Side-chain changes in a nanobody against Peptidase C26

The starting design is a 121-residue nanobody (VHH) with no reliably predicted position on its target, Peptidase C26 from the TACK group. All structures and outcomes here are computed rather than measured, with each shift in binding reflecting how a structure prediction model rates that mutant's interface.

Target sequence: MKLFRHVFNTSLHVLLGDKLVLIGVTSYYNWAEGLIQLRDRYLRKILNEGASVLIIPPFFSDEIADSLDGLVLSGGDDVDPRFYGELPRDVGSIEPIRDETEIKLIREFRRRDKPVMGICRGAQVINVSMGGTLIQDIKTEVSGAIKHWWSRRESEVPYWHPTHRVRIDRDSMLFNIIGNEVIWVNSFHHQAIKRVGSGLKAVAWSDDGIIEAVEAEKGFLLGIQWHPEGMEDEPSRRIFKSFVEACKK

Starting nanobody: QVQLQESGGGLVQPGGSLRLSCAASGFPFSYVDMYWVRQAPEKGLEWVSTIVVGGGSTYYKESVKGRFTVSRDNAKNTLYLQMNSLKPEDAAQYYCATTLTGTGEDELNYRGQGTQVTVSS

Computed backbone of the complex, before any changes:
């Protein structure tokens, strides 16, 4: 594995003419068609910042961490409460094999001190991988919550449309990336981070106190509850740019 | 291969009751949310009810709330819709549905052939 990574990276660098950065992005499994799928916007955001991408199937070996420079965990279904020690109460659809694989991948990338970014579900998996827990359903568990789930089935809002604001901790890496204490974000989630995992800190919140971002105290490990891959604003560009830059080191 | 087979439809008088069933196979039924949707003649698909994986939380279109009850039996891979106090506007082809894309989006990409509910005046 280590020898393969050296040969592979050298060959791609020569072909592209720049320092090679290869970022893995986790994907979905379509049971009906037996297909591995991923929304293209995840890949385009990384490609736009000058990195190469590899799609990681939800049953792939964690040994791929040797060959990749960074990891992006995409959105998706709910996390199985078993992985954070709870009985299912109001969890929706789950994919436990994906949960297990991604928890292993996060740990392997962290052990190698390689950047990890999680988006929506991916932020929740990061938290669970570090021993944290989730709010299984915001609407039923959080009194006074604002609307975080906007239905795609009912076409309630465009995917790129910001529906609420978040406040970002001025002392965070995320603040250094974005440069604003308050931004407006899209929102397509009914779960959220409850207890923050070991080695993580919450760094952004919506007005109802829902955690909207977590980051590691050491290294580049960033979880974002909204969907920057679906937005065309400056904060989203800076998030992907900073992640790709971190993968170069 | 995914299979969803609805049954239990029929002709009923206003105020009557029907129980729909949906037999599912070819996917891990206990891991996914299930939906009932309906389609009246010359109308689009209309969401009716949702039942989630965990805890059995249920959601209903406002016009059927209190009259319809969705349930599931994960051991039998079967989804149910109990329809009480039926009205002429409930007449439609009823489908059970789900999404198996893993995207976390609620786009319903899979449904059965449906079962017809007719409410005679």
């Amino acid at each position: 594995m280590k020898l393969f990574r050296h040969v592979f990276n050298t060959s791609l660098h020569v072909l592209l003419g720049d320092k090679l950065v290869l970022i893995g992005v986790t994907s979905y499994y379509n049971w009906a068609e037996g297909l591995i799928q991923l929304r293209d916007r995840y890949l385009r955001k990384i490609l736009n910042e000058g990195a190469s991408v590899l799609i990681i199937p939800p049953f792939f070996s964690d040994e791929i961490a040797d060959s990749l420079d960074g990891l992006v965990l995409s959105g998706g279904d709910d996390v199985d409460p078993r992985f954070y020690g709870e009985l299912p109460r109001d969890v929706g659809s789950i994919e436990p094999i994906r949960d297990e694989t991604e928890i292993k991948l996060i740990r392997e990338f962290r052990r190698r001190d390689k950047p990890v970014m999680g988006i929506c579900r991916g932020a929740q998996v990061i938290n669970v991988s570090m021993g944290g827990t989730l709010i299984q359903d915001i609407k039923t568990e959080v009194s006074g919550a604002i609307k975080h789930w906007w239905s795609r089935r009912e076409s309630e809002v465009p995917y790129w449309h910001p529906t609420h604001r978040v406040r970002i901790d001025r002392d965070s890496m995320l603040f250094n990336i974005i440069g604003n204490e308050v931004i407006w974000v899209n929102s397509f989630h009914h779960q959220a981070i409850k207890r923050v995992g070991s080695g993580l800190k919450a760094v952004a919140w919506s007005d109802d106190g829902i955690i909207e971002a977590v980051e590691a105290e050491k290294g580049f490990l960033l979880g974002i509850q909204w969907h920057p891959e679906g937005m065309e604003d400056e904060p989203s560009r800076r998030i992907f740019k900073s992640f790709v830059e971190a993968c170069k080191k | 291969q995914v299979q969803l087979q609805e049954s239990g439809g029929g002709l009923v008088q206003p105020g009557g009751s029907l129980r729909l069933s949906c037999a599912a196979s070819g996917f891990p039924f206990s891991y996914v949310d299930m939906y009932w949707v309906r389609q009246a003649p010359e109308k689009g698909l209309e969401w009716v009810s949702t039942i989630v994986v965990g805890g059995g939380s249920t959601y209903y279109k406002e016009s059927v709330k209190g009259r319809f009850t969705v349930s599931r039996d994960n051991a039998k891979n079967t989804l149910y819709l109990q329809m009480n106090s039926l009205k002429p506007e409930d007449a439609a082809q009823y489908y059970c549905a789900t999404t198996l894309t893993g995207t976390g989006e609620d786009e319903l990409n899979y449904r059965g052939q449906g079962t017809q509910v007719t409410v005679s005046s």

Residues are numbered sequentially along each chain, without an antibody numbering scheme. Each mutant is made from, and compared with, the best design so far, called the baseline.

1. Does D33->P, in CDR1, disrupt the binder's association with the target? Prediction: Yes, association is weakened. Neither version has a dependable placement on the target, so contacts cannot explain the loss. Proline restricts the backbone and removes its amide hydrogen, either of which might trouble this loop. The starting design remains the baseline.

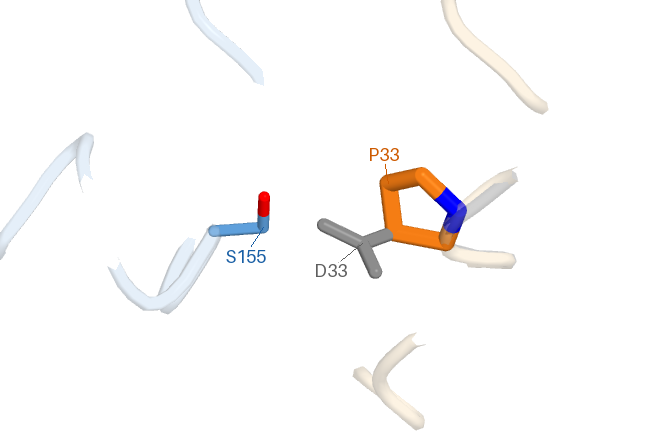
D33->P near target S155, with the old binder laid onto the new pose, the old side chain in gray, the new one in orange and the target residue in blue. In every panel, a dashed line is a polar contact in that particular model; the description keeps to bonds found in a majority of the models.

2. After T99->D, in CDR3, how well does this binder bind? Prediction: Probably far better than before. The nanobody now takes up a defined position, yet its D99 makes no consistent contact with the target. The benefit may therefore be indirect, perhaps because the short, charged side chain favors a CDR3 shape that presents its neighbors well. This mutant becomes the baseline.

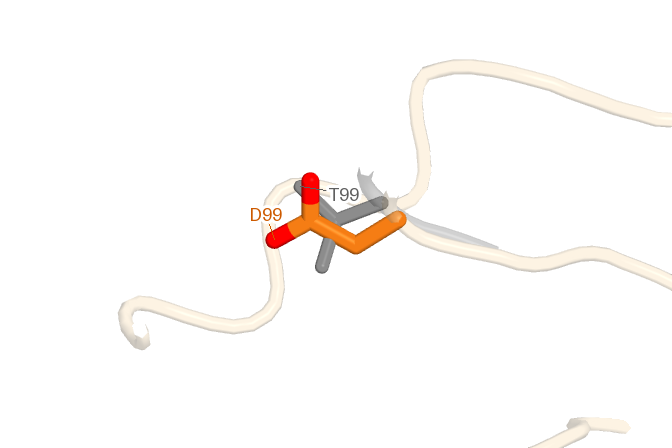
T99->D, with no target residue close enough to be drawn.

3. How does E107->W, in CDR3, affect this binder compared with the baseline? Prediction: It probably underperforms the baseline by a wide margin. Binder E107 forms a salt bridge with R39, in a target loop, and with tryptophan there the complex can no longer be placed with confidence. A bulky, neutral ring cannot supply the charge pairing, which suggests that this bridge helps anchor CDR3. E107 stays.

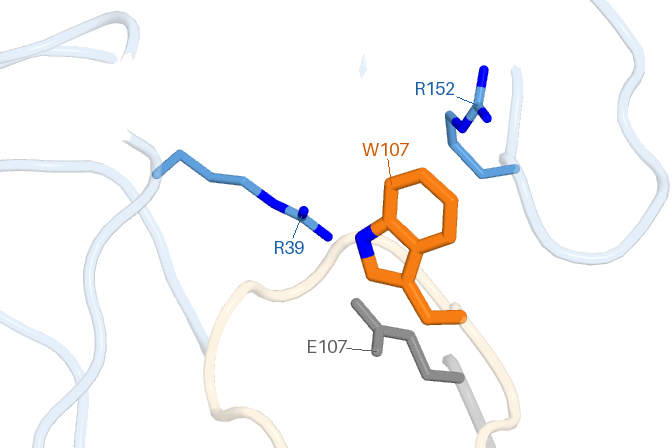
E107->W with target R39 and R152.

4. If we swap in G104->H, in CDR3, does the binder hold onto the target any differently? Prediction: Yes, it loses much of its hold. The backbone of binder G104 hydrogen-bonds to target D77, whereas the histidine mutant finds no convincing pose. Glycine can approach a surface closely and adopt backbone angles that other residues resist, so histidine plausibly crowds the site or distorts the loop. The baseline keeps G104.

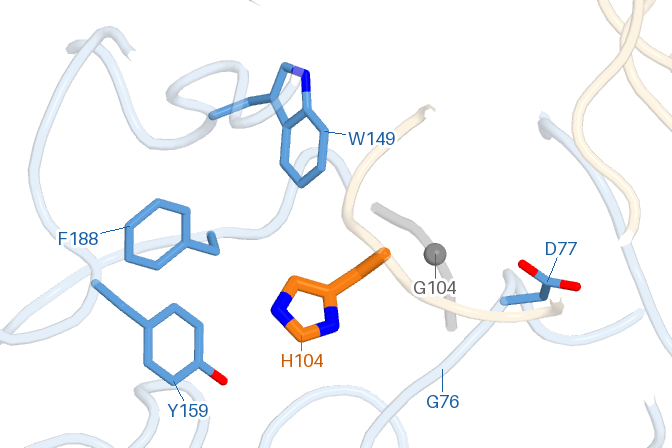
G104->H among target G76, D77, W149, Y159 and F188.

5. Is binding better after L100->M, in CDR3, or not? Prediction: No, it is far worse. Binder L100 only grazes target Y29, N30, W31 and A32, while methionine settles against W31 and A32. That looks like a gain, so the contacts do not explain the result. One possibility is that the longer, more flexible side chain keeps the binder's loop from seating properly. The change is dropped.

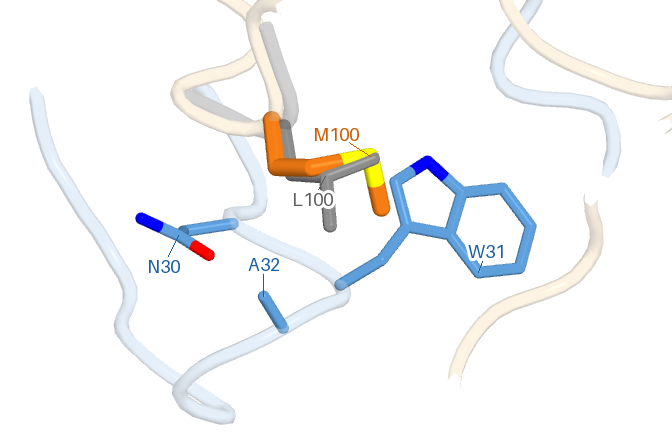
L100->M beside target N30, W31 and A32.

6. Does G56->H, in CDR2, disrupt association with the target? Prediction: No, association is essentially unaffected. Glycine just brushes target R89, and histidine rests against it more fully, but binder V53 loses its packing with target V91. The gain and loss may cancel. The baseline retains G56.

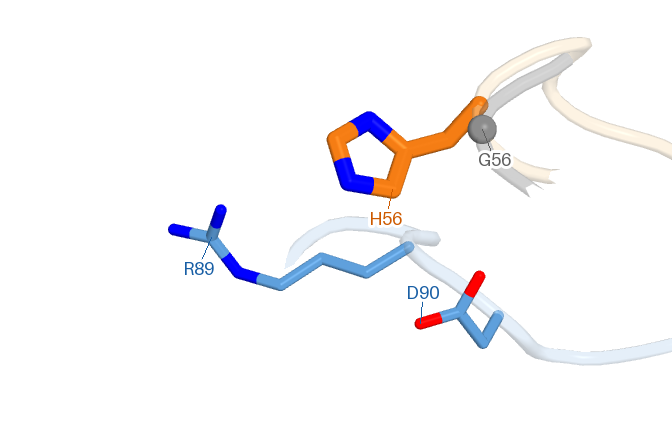
G56->H with target R89 and D90.

7. After D106->N, in CDR3, how well does the nanobody bind? Prediction: Probably less well than before. Binder D106 lies against target R153 and forms a salt bridge with it. Asparagine makes only glancing contact with target W149 and R153, and binder E105 also stops packing against target R152. Because aspartate and asparagine are nearly the same size, the missing charge is the likeliest cause. D106 stays.

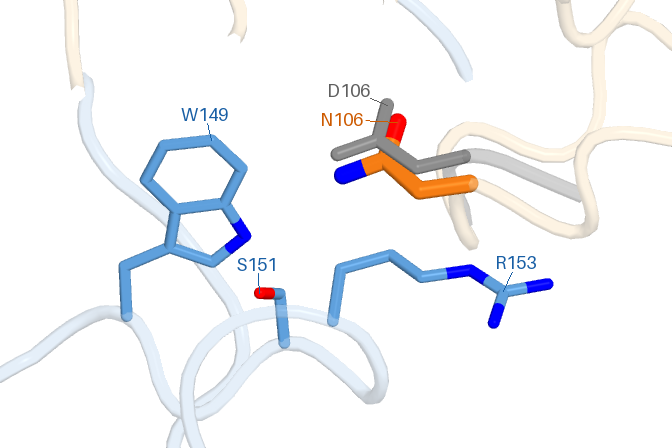
D106->N near target W149, S151 and R153.

8. How does the binder with D33->K, in CDR1, compare with the baseline? Prediction: It probably outperforms the baseline. Binder D33 packs against target G92 and S93, hydrogen-bonding to S93 through both its backbone and its side chain. Lysine keeps only the G92 packing and the bond from its own backbone. Elsewhere, however, binder F27 now meets target W31, and binder G102 gains a backbone-to-backbone hydrogen bond with target D77. The benefit may come from this wider adjustment, since lysine forms no salt bridge with the target. K33 joins D99 in the baseline.

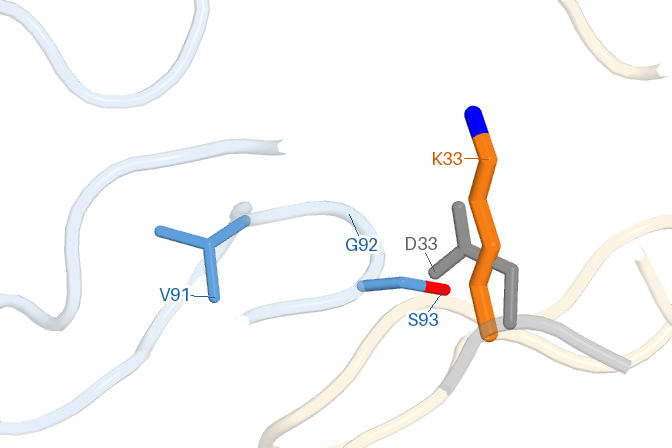
D33->K alongside target V91, G92 and S93.

9. With L108->I swapped into CDR3, does the binder hold on any differently? Prediction: Not really; its hold is about the same. Both isomers lie against target R153, so either hydrophobic shape seems adequate. Binder L100 gains a backbone hydrogen bond with target W31, while binder Y110 loses its hydrogen bond to target E33. The baseline keeps L108.

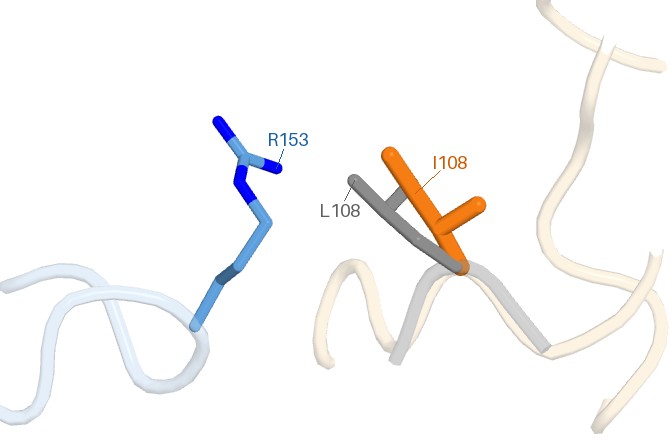
L108->I beside target R153.

10. Is binding better after Y31->S, in CDR1, or not? Prediction: No, it is worse. Binder Y31 shares a backbone hydrogen bond with target I94 and covers both I94 and P96, where a target loop leads into a helix. Serine preserves the bond and the I94 contact but does not reach P96. This nonpolar patch probably suits a broad aromatic ring better than a small polar group. Y31 stays.

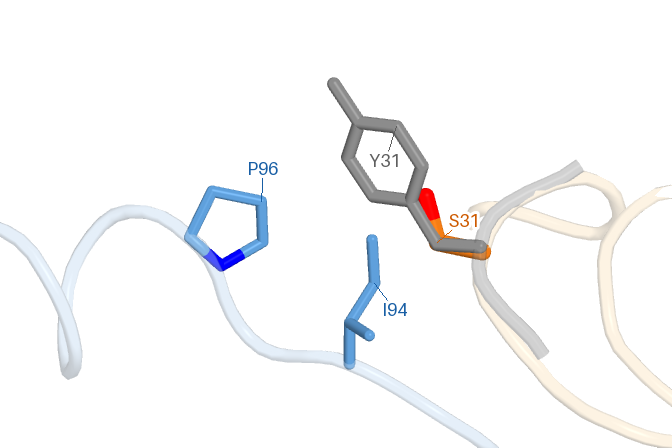
Y31->S with target I94 and P96.

11. Does Y110->K, in CDR3, disrupt the binder's association with the target? Prediction: No, association is about unchanged. Binder Y110 rests on target A32 and E33 and hydrogen-bonds to E33, whereas lysine finds no lasting partner. Binder V53 also loses its backbone bond with target V91 and its packing on G92. New hydrogen bonds, from binder Y59 to target D90 and between the backbones of binder L100 and target W31, may compensate. The change is not carried forward.

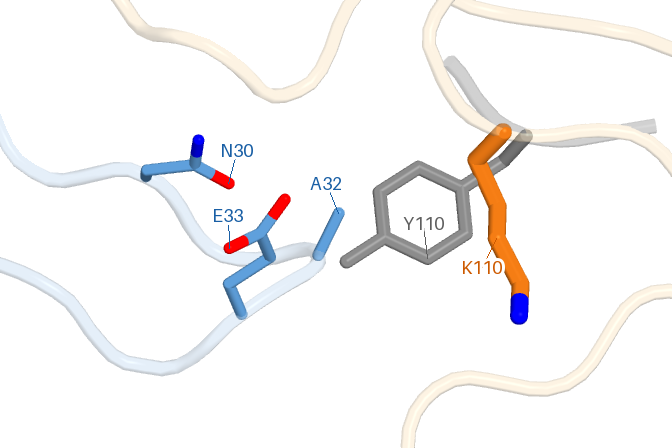
Y110->K near target N30, A32 and E33.

12. After Y31->T, in CDR1, how well does this binder bind? Prediction: Probably far less well than before. Threonine keeps tyrosine's backbone bond to target I94 and its contacts with I94 and P96, and adds a side-chain hydrogen bond to the I94 backbone. Elsewhere, binder Y59 and L100 gain hydrogen bonds with target D90 and W31, respectively, while binder G102 and Y110 lose theirs with target D77 and E33. These exchanges do not readily explain so large a drop. Taken with serine, the result suggests that tyrosine's ring supplies a fit that a small hydroxyl-bearing residue cannot. The baseline is unchanged.

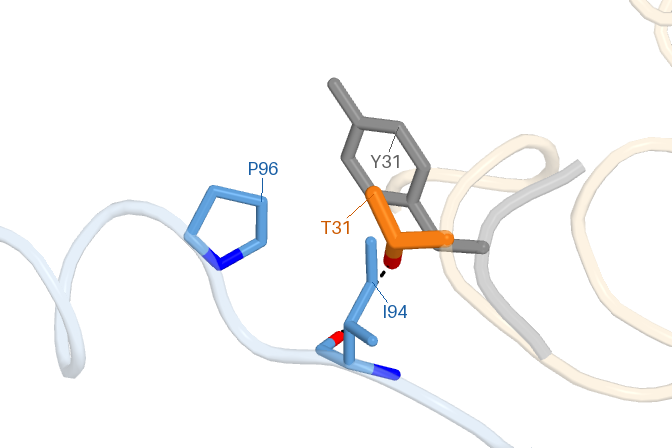
Y31->T with target I94 and P96.

13. How does E105->Y, in CDR3, affect the binder relative to the baseline? Prediction: It probably underperforms the baseline. Binder E105 forms salt bridges with target R39 and R41. Tyrosine replaces them with packing against target R39, W149 and R152 and a hydrogen bond to target Y159. Binder L100 gains the backbone bond with target W31, and binder Y110 loses its bond to target E33. Among so many arginines, negative charge appears to be worth more than added contact area. E105 stays.

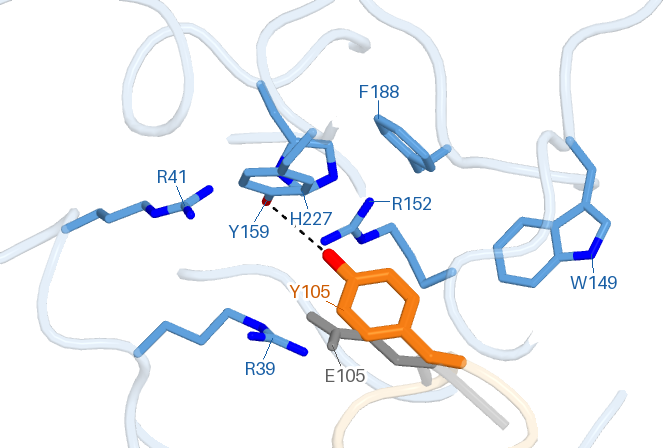
E105->Y among target R39, R41, W149, R152, Y159, F188 and H227.

14. If we swap in L100->T, in CDR3, does the binder hold onto the target any differently? Prediction: Yes, it holds on far better. In the current baseline, leucine packs only against target A32. Threonine touches both W31 and A32, hydrogen-bonds to target N30 and pairs its backbone with that of W31. Binder V2, V32 and T98 also close around target W31, although binder P28 leaves it and Y110 loses its bond to target E33. The W31 backbone bond also appears in mutants that bring no improvement, so the likelier explanation is a compact polar side chain that engages N30 and lets its neighbors approach. This mutant becomes the baseline.

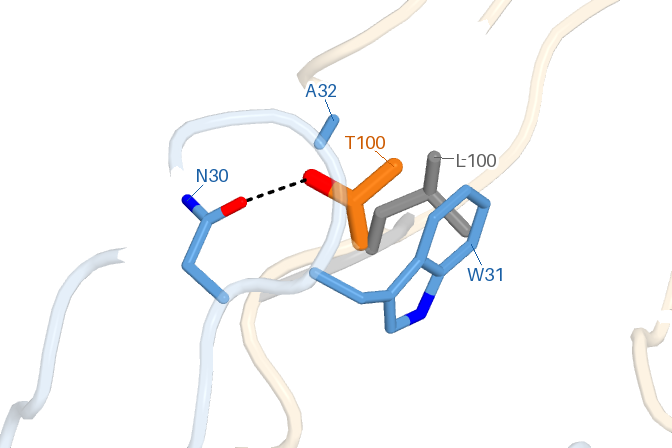
L100->T beside target N30, W31 and A32.

The best design overall is mutant 14, which carries D33->K/T99->D/L100->T. It has a confidently modelled interface and is predicted to bind far better than the start.

Final nanobody: QVQLQESGGGLVQPGGSLRLSCAASGFPFSYVKMYWVRQAPEKGLEWVSTIVVGGGSTYYKESVKGRFTVSRDNAKNTLYLQMNSLKPEDAAQYYCATDTTGTGEDELNYRGQGTQVTVSS

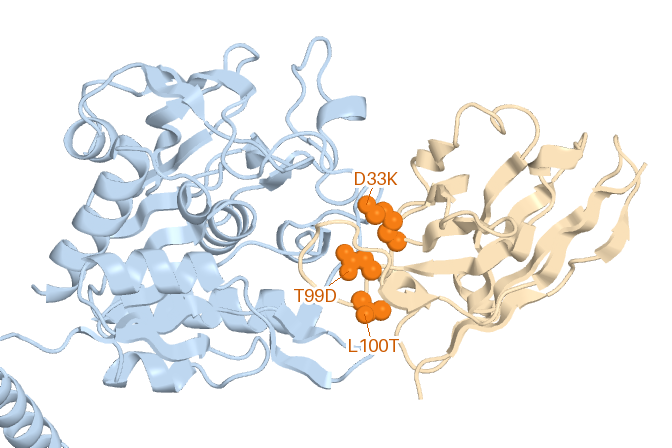
The whole final complex, with the target in pale blue, the binder in pale orange and the side chains that differ from the start as orange spheres.

Against this target, the predictions favor an acidic CDR3 facing the arginine-rich loops. Binder E105 and E107 pair with target R39, while binder D106 and L108 meet target R153, with D106 bonding through its backbone in the final design. Glycine is favored at binder position 104, where it joins G102 in making backbone bonds to target D77. At position 100, a small hydrogen-bonding threonine suits target N30 and W31, with binder V2, F27, V32 and T98 packed around that tryptophan. Aspartate at 99 seems to help indirectly.

Along the target stretch from P88 to P96, the predictions favor an aromatic tyrosine at binder position 31 and lysine at 33, with backbone hydrogen bonds from these two residues, V53 and G56. The changes tried at binder positions 56, 108 and 110 make little computed difference. The predictions disfavor neutral replacements at 105 to 107, bulk at 104, methionine at 100, small polar residues at 31 and, at least in the starting design, proline at 33.